Client: Which surface of the target does this antibody cover?

Consultant: The target is a CULT domain-containing protein from Rhodospirillales, and the Fv covers two cysteine-bearing loops and the neighboring strands. All structures and binding changes here come from a model's assessment of each variant, not from measurement.

Client: Here is the target sequence: MPRDAPADQIETESWDRDIEYFCVRCGAPVTRGRWEMSMNGGFEHVFFNPAGIVFRVLCFKEAPGATAVGAASGQFTWFKGYLWRLAACTGCDLQLGWRFEGAEAPRIFFGLIKDSLTTLSPGQSRPG

And the starting design: VH: QVQLVQSGAEVKKPGSSVKVSCKASGYTFTSYFISWVRQAPGQGLEYLGYIHPRYGMSNYNEKFKGRVTITADKSTSTAYMELSSLRSEDTAVYYCARESIDLLSPDDKIVWGQGTMVTVSS VL: DVVMTQSPLSLPVTLGQPASISCRSSQSLLGYLGHNLLNWFQQRPGQSPRRLIYKASNRDSGVPDRFSGSGSGTDFTLKISRVEAEDVGVYYCMQTYGVISTFGQGTKLEIK

Structure prediction before any mutation:
Amino acid sequence: MPRDAPADQIETESWDRDIEYFCVRCGAPVTRGRWEMSMNGGFEHVFFNPAGIVFRVLCFKEAPGATAVGAASGQFTWFKGYLWRLAACTGCDLQLGWRFEGAEAPRIFFGLIKDSLTTLSPGQSRPG
Amino acid sequence: QVQLVQSGAEVKKPGSSVKVSCKASGYTFTSYFISWVRQAPGQGLEYLGYIHPRYGMSNYNEKFKGRVTITADKSTSTAYMELSSLRSEDTAVYYCARESIDLLSPDDKIVWGQGTMVTVSS
Amino acid sequence: DVVMTQSPLSLPVTLGQPASISCRSSQSLLGYLGHNLLNWFQQRPGQSPRRLIYKASNRDSGVPDRFSGSGSGTDFTLKISRVEAEDVGVYYCMQTYGVISTFGQGTKLEIK
Repeated sequence: MPRDAPADQIETESWDRDIEYFCVRCGAPVTRGRWEMSMNGGFEHVFFNPAGIVFRVLCFKEAPGATAVGAASGQFTWFKGYLWRLAACTGCDLQLGWRFEGAEAPRIFFGLIKDSLTTLSPGQSRPG
Repeated sequence: QVQLVQSGAEVKKPGSSVKVSCKASGYTFTSYFISWVRQAPGQGLEYLGYIHPRYGMSNYNEKFKGRVTITADKSTSTAYMELSSLRSEDTAVYYCARESIDLLSPDDKIVWGQGTMVTVSS
Repeated sequence: DVVMTQSPLSLPVTLGQPASISCRSSQSLLGYLGHNLLNWFQQRPGQSPRRLIYKASNRDSGVPDRFSGSGSGTDFTLKISRVEAEDVGVYYCMQTYGVISTFGQGTKLEIK
């Protein structure tokens, strides 16, 4: 397997093709594909809250467009060892997911609701 | 100075389409949503959807998904609303409005177009 | 969809008297940053709508202080402390919590 080509390809293509995630409501930038990360063996998870509402959650190590709000809580956490805070769009207050906070690495990560995000890039071609 | 000027009234037959324009002036077009709201005669306001002109990102009221298309032309600072497969119940005044993207600190005023009457009759 | 329900739908008021309009939502409009994402609009006869109140209780610039909004969560109220002749029209609440806004049915305010 090419040793130099994968690294060079990843760096160049990651920059040019790095997925940007935007708030589905206001279009504010939230996070990027290069910050995708695996938690508990996966990038994407399907969870439910105590009310039985199902969430499809994507894990990111950084989410500059998501603001953690309120006090941290351990109740019903989906990630053992992590407290969570709700995370809302910095531009419009739409719930984007949660920021998870723990004592061990990674100390901070974001679980974002897939349906609250869109990947439509600024300047990408559209019909018309 | 902020203005939204809409295209003129239209009379349409059932099954056809209408495309209403909304020309914006006096502000940075790509910095605000353009939303579309309609009002049938003697009825209340109904939100159709909006567009983020910078990104071309549109979201639609589920009631109208499949029939409504909202677009924007940044070069002319003009938004468009197209409604297809027209029915008599689509007879309404159609408004465009400039809305703040920042819902937490919105601008002092929403700016409305003058309205466009669309009459659907056979 | 977030359903907005206004009451009353028709509100005859004696000039100079107070008026109160209720708006209830099918779910909480309290955003995670602590804001109630509910607006009030006035539509005078023959005119485009005009926003009066944003975030439940904030008056837009140029709106007289006889208009006030209150409430939180699912239950909101618009009050006019002393109705004037120019206040005739239809009043709508609108939620901005969801991706798509929705209006209440409207309340027609008339002078008796």

Consultant: Numbering is sequential along each chain. Binder residues carry VH or VL; the rest belong to the target.

Client: What does VL Y32G do in the first round?

Consultant: VL Y32, in CDR-L1, rests against L86 and Q95 and hydrogen-bonds to Q95. With glycine, computed binding goes down, so the starting design stays. No reliable pose emerges, probably because the ring helps anchor this loop.

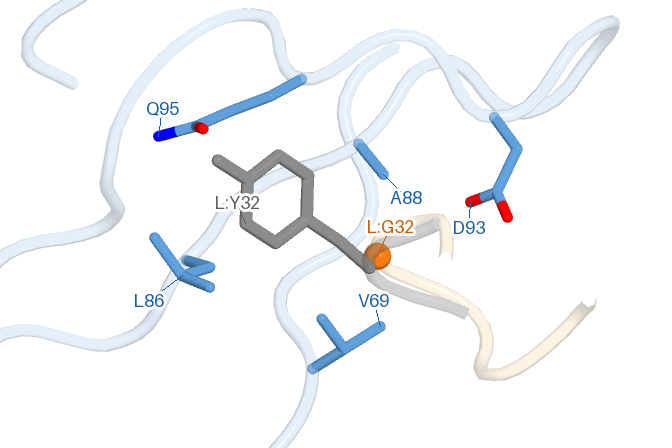
VL Y32G is shown near V69, L86, A88, D93 and Q95, with the old side chain gray, the new orange and target residues blue. In every panel, a dashed line is a polar contact in that particular model; some don't hold up in repeat predictions, and the text doesn't count them.

Client: What about VH M57H with VH S58A?

Consultant: In CDR-H2, VH M57 lies against C26 and G27, while VH S58 has no consistent contact. Predicted affinity is higher, making this the best design so far. The histidine meets V24, and VL Y32 takes over V69 and A88 from VL L33. A ring may fit this loop better, but neither substitution is tested alone.

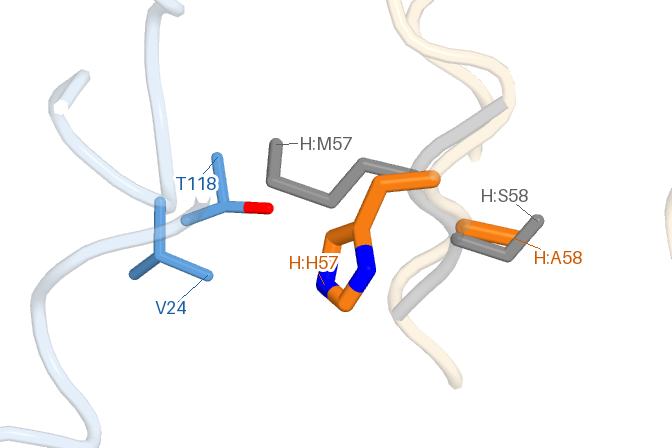
VH M57H and VH S58A appear near V24 and T118, with the old binder overlaid on the new pose.

Client: And adding VH F33W and VH H57F?

Consultant: VH F33, in CDR-H1, touches C26, and VH H57 touches V24. The pair scores about level and is not kept. Tryptophan adds R25, phenylalanine moves to G27, T118 and L120, and VH H52 gains a hydrogen bond to the C26 backbone. These contacts bring no evident advantage.

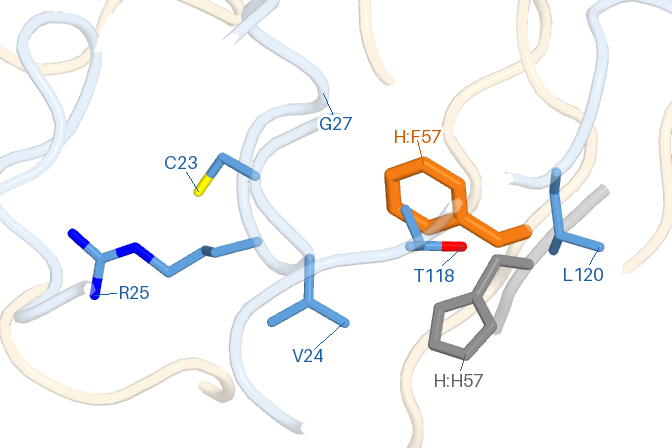
VH H57F is shown with V24, G27, T118 and L120.

Client: How do VH S31R and VH Y55D fare?

Consultant: VH S31 has no steady partner. VH Y55 lies against F22, G27 and L120 and hydrogen-bonds to the G27 backbone. Computed binding goes down sharply, and both are dropped. The model cannot place the binder reliably. Putting a short, charged group on a largely nonpolar patch is a plausible cause, though the arginine may contribute.

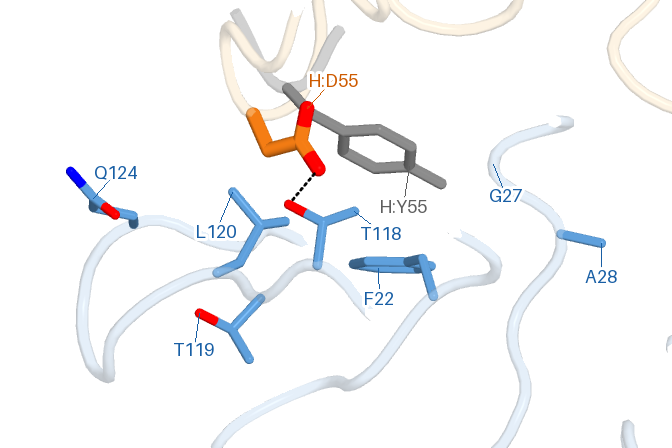
VH Y55D is shown with F22, G27, A28 and L120.

Client: What happens with VH R54S and VL Y32H?

Consultant: VH R54 touches P127. VL Y32 now covers V69, L86, A88 and Q95, with hydrogen bonds to D93 and Q95. The variant scores far below the best design so far and is set aside. Its pose is uncertain. As with glycine, losing tyrosine's broad ring may matter, but the serine's share is unknown.

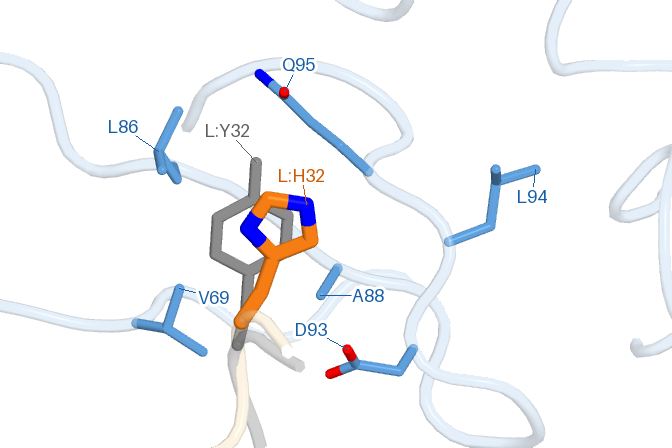
VL Y32H appears beside V69, L86, A88 and Q95.

Client: And VH D102R by itself?

Consultant: VH D102, in CDR-H3, only grazes G91. Predicted affinity is much higher, and arginine is carried forward. It forms a salt bridge with D93, hydrogen-bonds to the T90 backbone and lies against C92. Replacing a negative charge with a positive one near D93 probably explains much of the gain. The pose also shifts: VH F33 reaches R25 and VH Y55 reaches A28 and P29, while the CDR-L1 backbone loses its hydrogen bonds to D93.

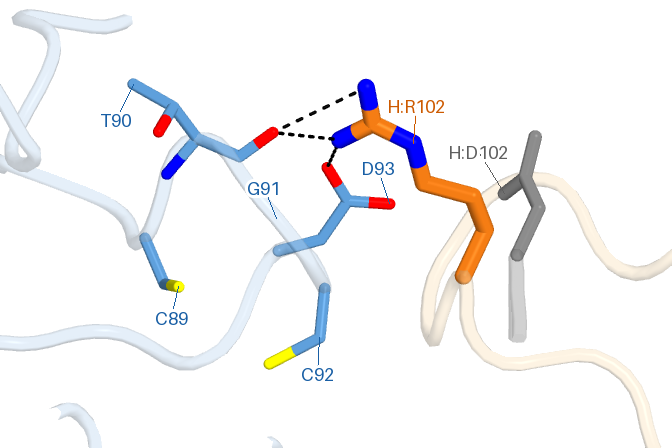
VH D102R is shown with T90, G91, C92 and D93, the old binder overlaid on the new pose.

Client: What comes of VH H52I with VH I101L?

Consultant: VH H52 touches C26. VH I101 touches C92 and hydrogen-bonds to R25 through its own backbone. Computed binding goes down steeply, so neither stays. Isoleucine still touches C26 and leucine keeps the backbone bond, but VH positions 101 and 102 both lose their packing against C92. VH N59 also loses a bond to R25, and VH L103 leaves D93. Altered branching may unsettle both loops, with either substitution responsible.

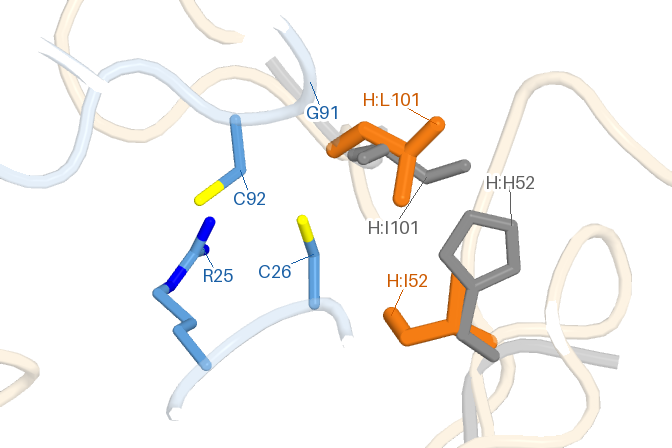
VH I101L and VH H52I appear with R25, C26, G91 and C92.

Client: How about VH Y50W and VH R102Y?

Consultant: VH Y50, in CDR-H2, leans on R25 and hydrogen-bonds to its backbone, while VH R102 engages T90, C92 and D93. Predicted affinity is far lower, and the pair is discarded. There is no dependable pose. Tyrosine cannot supply the salt bridge, a likely cost, and bulky tryptophan may add crowding.

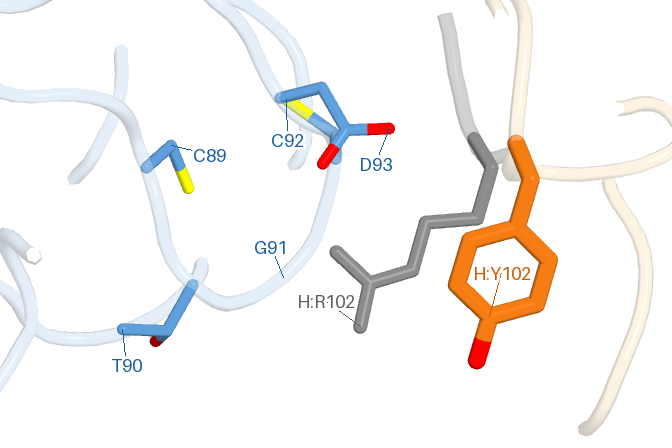
VH R102Y is shown near T90, C92 and D93, with the variant overlaid on the earlier pose.

Client: What do VH H52N and VL G31Y do?

Consultant: VH H52 sits against C26, and VL G31 has no lasting contact. This variant scores above the best design so far and replaces it. Asparagine hydrogen-bonds to the C26 backbone and tyrosine to the Q95 backbone, although VH N59 loses its bond to R25. Either new bond could help; this round cannot separate them.

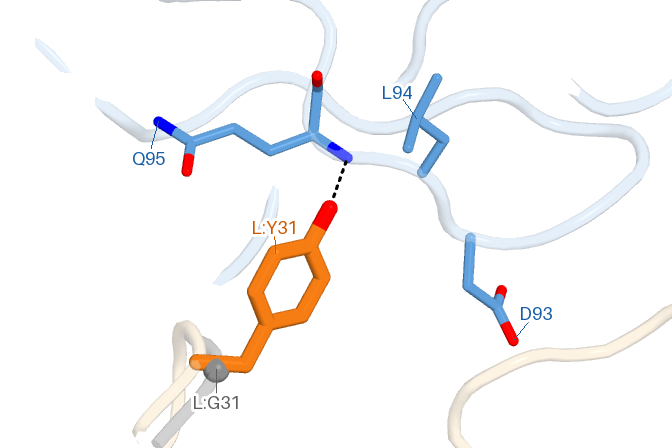
VL G31Y appears beside D93, L94 and Q95.

Client: And VL L33V?

Consultant: VL L33 just brushes G70. Computed binding hardly moves, so leucine stays. Valine brushes V69 instead, and VL Y32 loses contact with A88. The side chain at VL position 33 seems to contribute little in this pose.

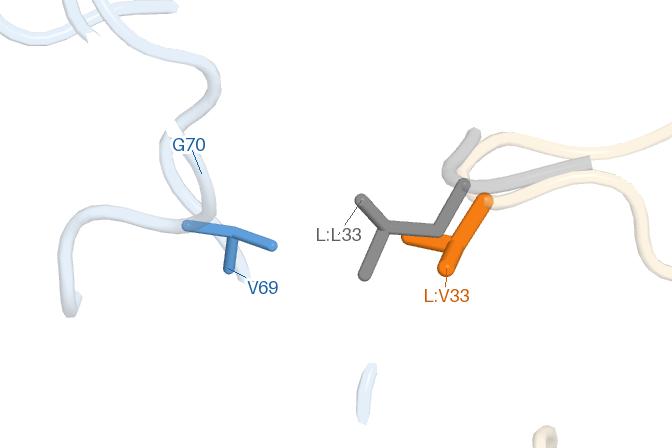
VL L33V is shown with V69 and G70.

Client: What about VH F33Y together with VH H57F?

Consultant: VH F33 rests on R25 and C26. VH H57 touches V24, C26 and G27 and hydrogen-bonds to the V24 backbone. Predicted affinity is about the same, and neither is adopted. Tyrosine adds hydrogen bonds to R25, while phenylalanine reaches R25 and T118 but gives up the V24 bond. Elsewhere, VH Y60 picks up S125 and VH Y50 stops packing against R25. Gains and losses may cancel.

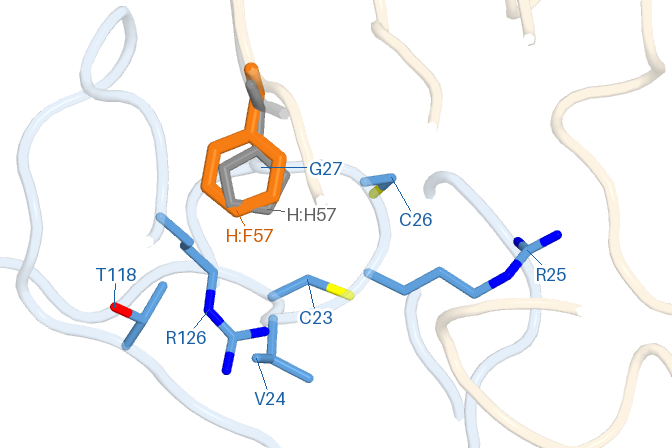
VH H57F appears with V24, R25, C26, G27 and T118.

Client: How do VH L103I and VH L104R compare?

Consultant: VH L103 touches R25 and pairs backbone to backbone with C92. VH L104 touches D93 and bonds to it through its own backbone. The variant scores roughly even, so both leucines remain. Isoleucine adds D93 and L94 contacts and arginine keeps leucine's, while VH R102 slips off C92 and VL Y32 off A88. The surviving backbone bonds may explain the tolerance.

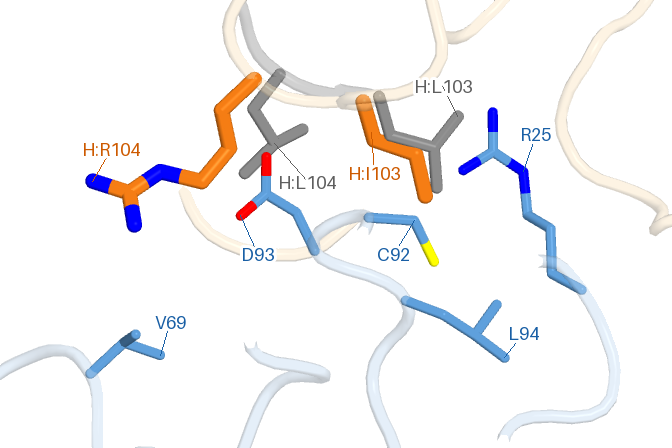
VH L103I and VH L104R are shown with R25, C92, D93 and L94.

Client: What does VH I101V change?

Consultant: VH I101 has its C92 contact and its backbone bond to R25. Computed binding is essentially unchanged, and isoleucine is retained. Valine keeps the bond but loses C92, which suggests that this loss alone does not explain the earlier drop with VH H52I and VH I101L.

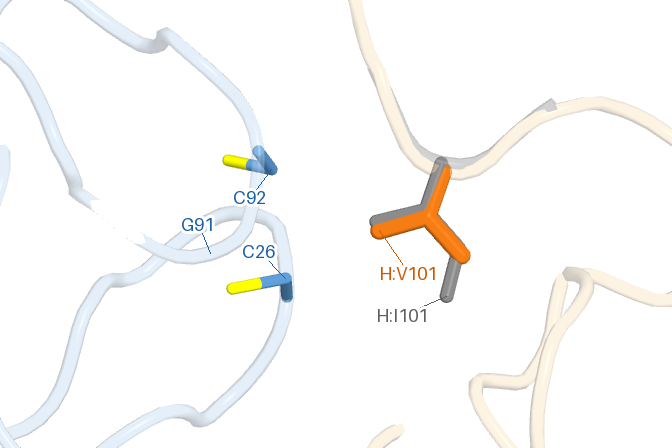
VH I101V appears near C26, G91 and C92.

Client: And VH Y50L?

Consultant: VH Y50 still lies against R25 and bonds to its backbone. Predicted affinity holds about steady, so tyrosine stays. Leucine makes no consistent contact, but VH N59 bonds to the R25 backbone and VL V99 touches R25, possibly compensating.

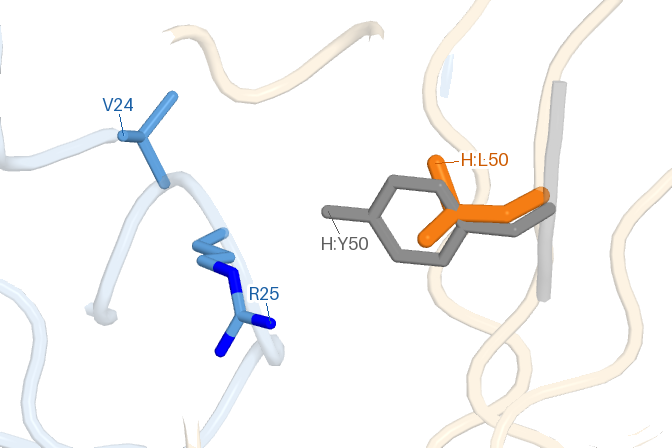
VH Y50L is shown beside V24 and R25.

Client: Which design is best overall?

Consultant: The one carrying VH H52N, VH M57H, VH S58A, VH D102R and VL G31Y. Its predicted affinity is far higher than the starting design's, and its interface is modelled with confidence.

Its sequence is: VH: QVQLVQSGAEVKKPGSSVKVSCKASGYTFTSYFISWVRQAPGQGLEYLGYINPRYGHANYNEKFKGRVTITADKSTSTAYMELSSLRSEDTAVYYCARESIRLLSPDDKIVWGQGTMVTVSS VL: DVVMTQSPLSLPVTLGQPASISCRSSQSLLYYLGHNLLNWFQQRPGQSPRRLIYKASNRDSGVPDRFSGSGSGTDFTLKISRVEAEDVGVYYCMQTYGVISTFGQGTKLEIK

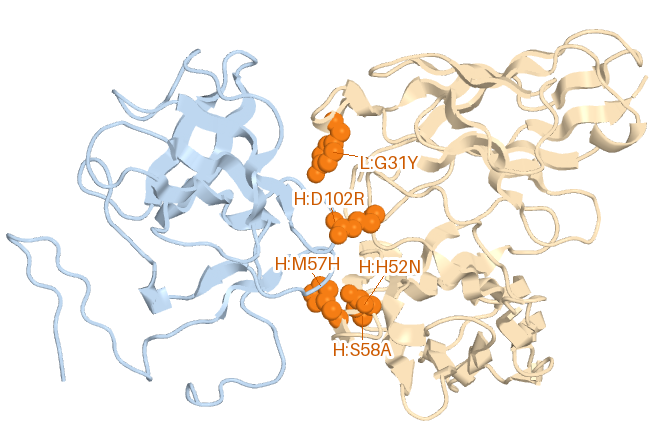
The whole final complex is shown with the target pale blue, the binder pale orange and side chains differing from the start as orange spheres.

Client: So what does this target want from a binder?

Consultant: The predictions most clearly favor a long, positive side chain at VH 102, facing D93, and tyrosine at VL 32, spread over V69, L86, A88 and Q95. On paired evidence only, they favor tyrosine at VH 55 over G27 to P29, and side chains that hydrogen-bond to exposed target backbone: asparagine at VH 52, tyrosine at VL 31 and histidine at VH 57, where phenylalanine also seems tolerated.

CDR-H3 holds on partly through its backbone, leaving some freedom at VH 101, VH 103 and VH 104, and extra contacts from VH 33 show no computed benefit. The predictions argue against shrinking VL Y32 and, less certainly, against an acid at VH 55, isoleucine at VH 52 or losing the positive charge at VH 102.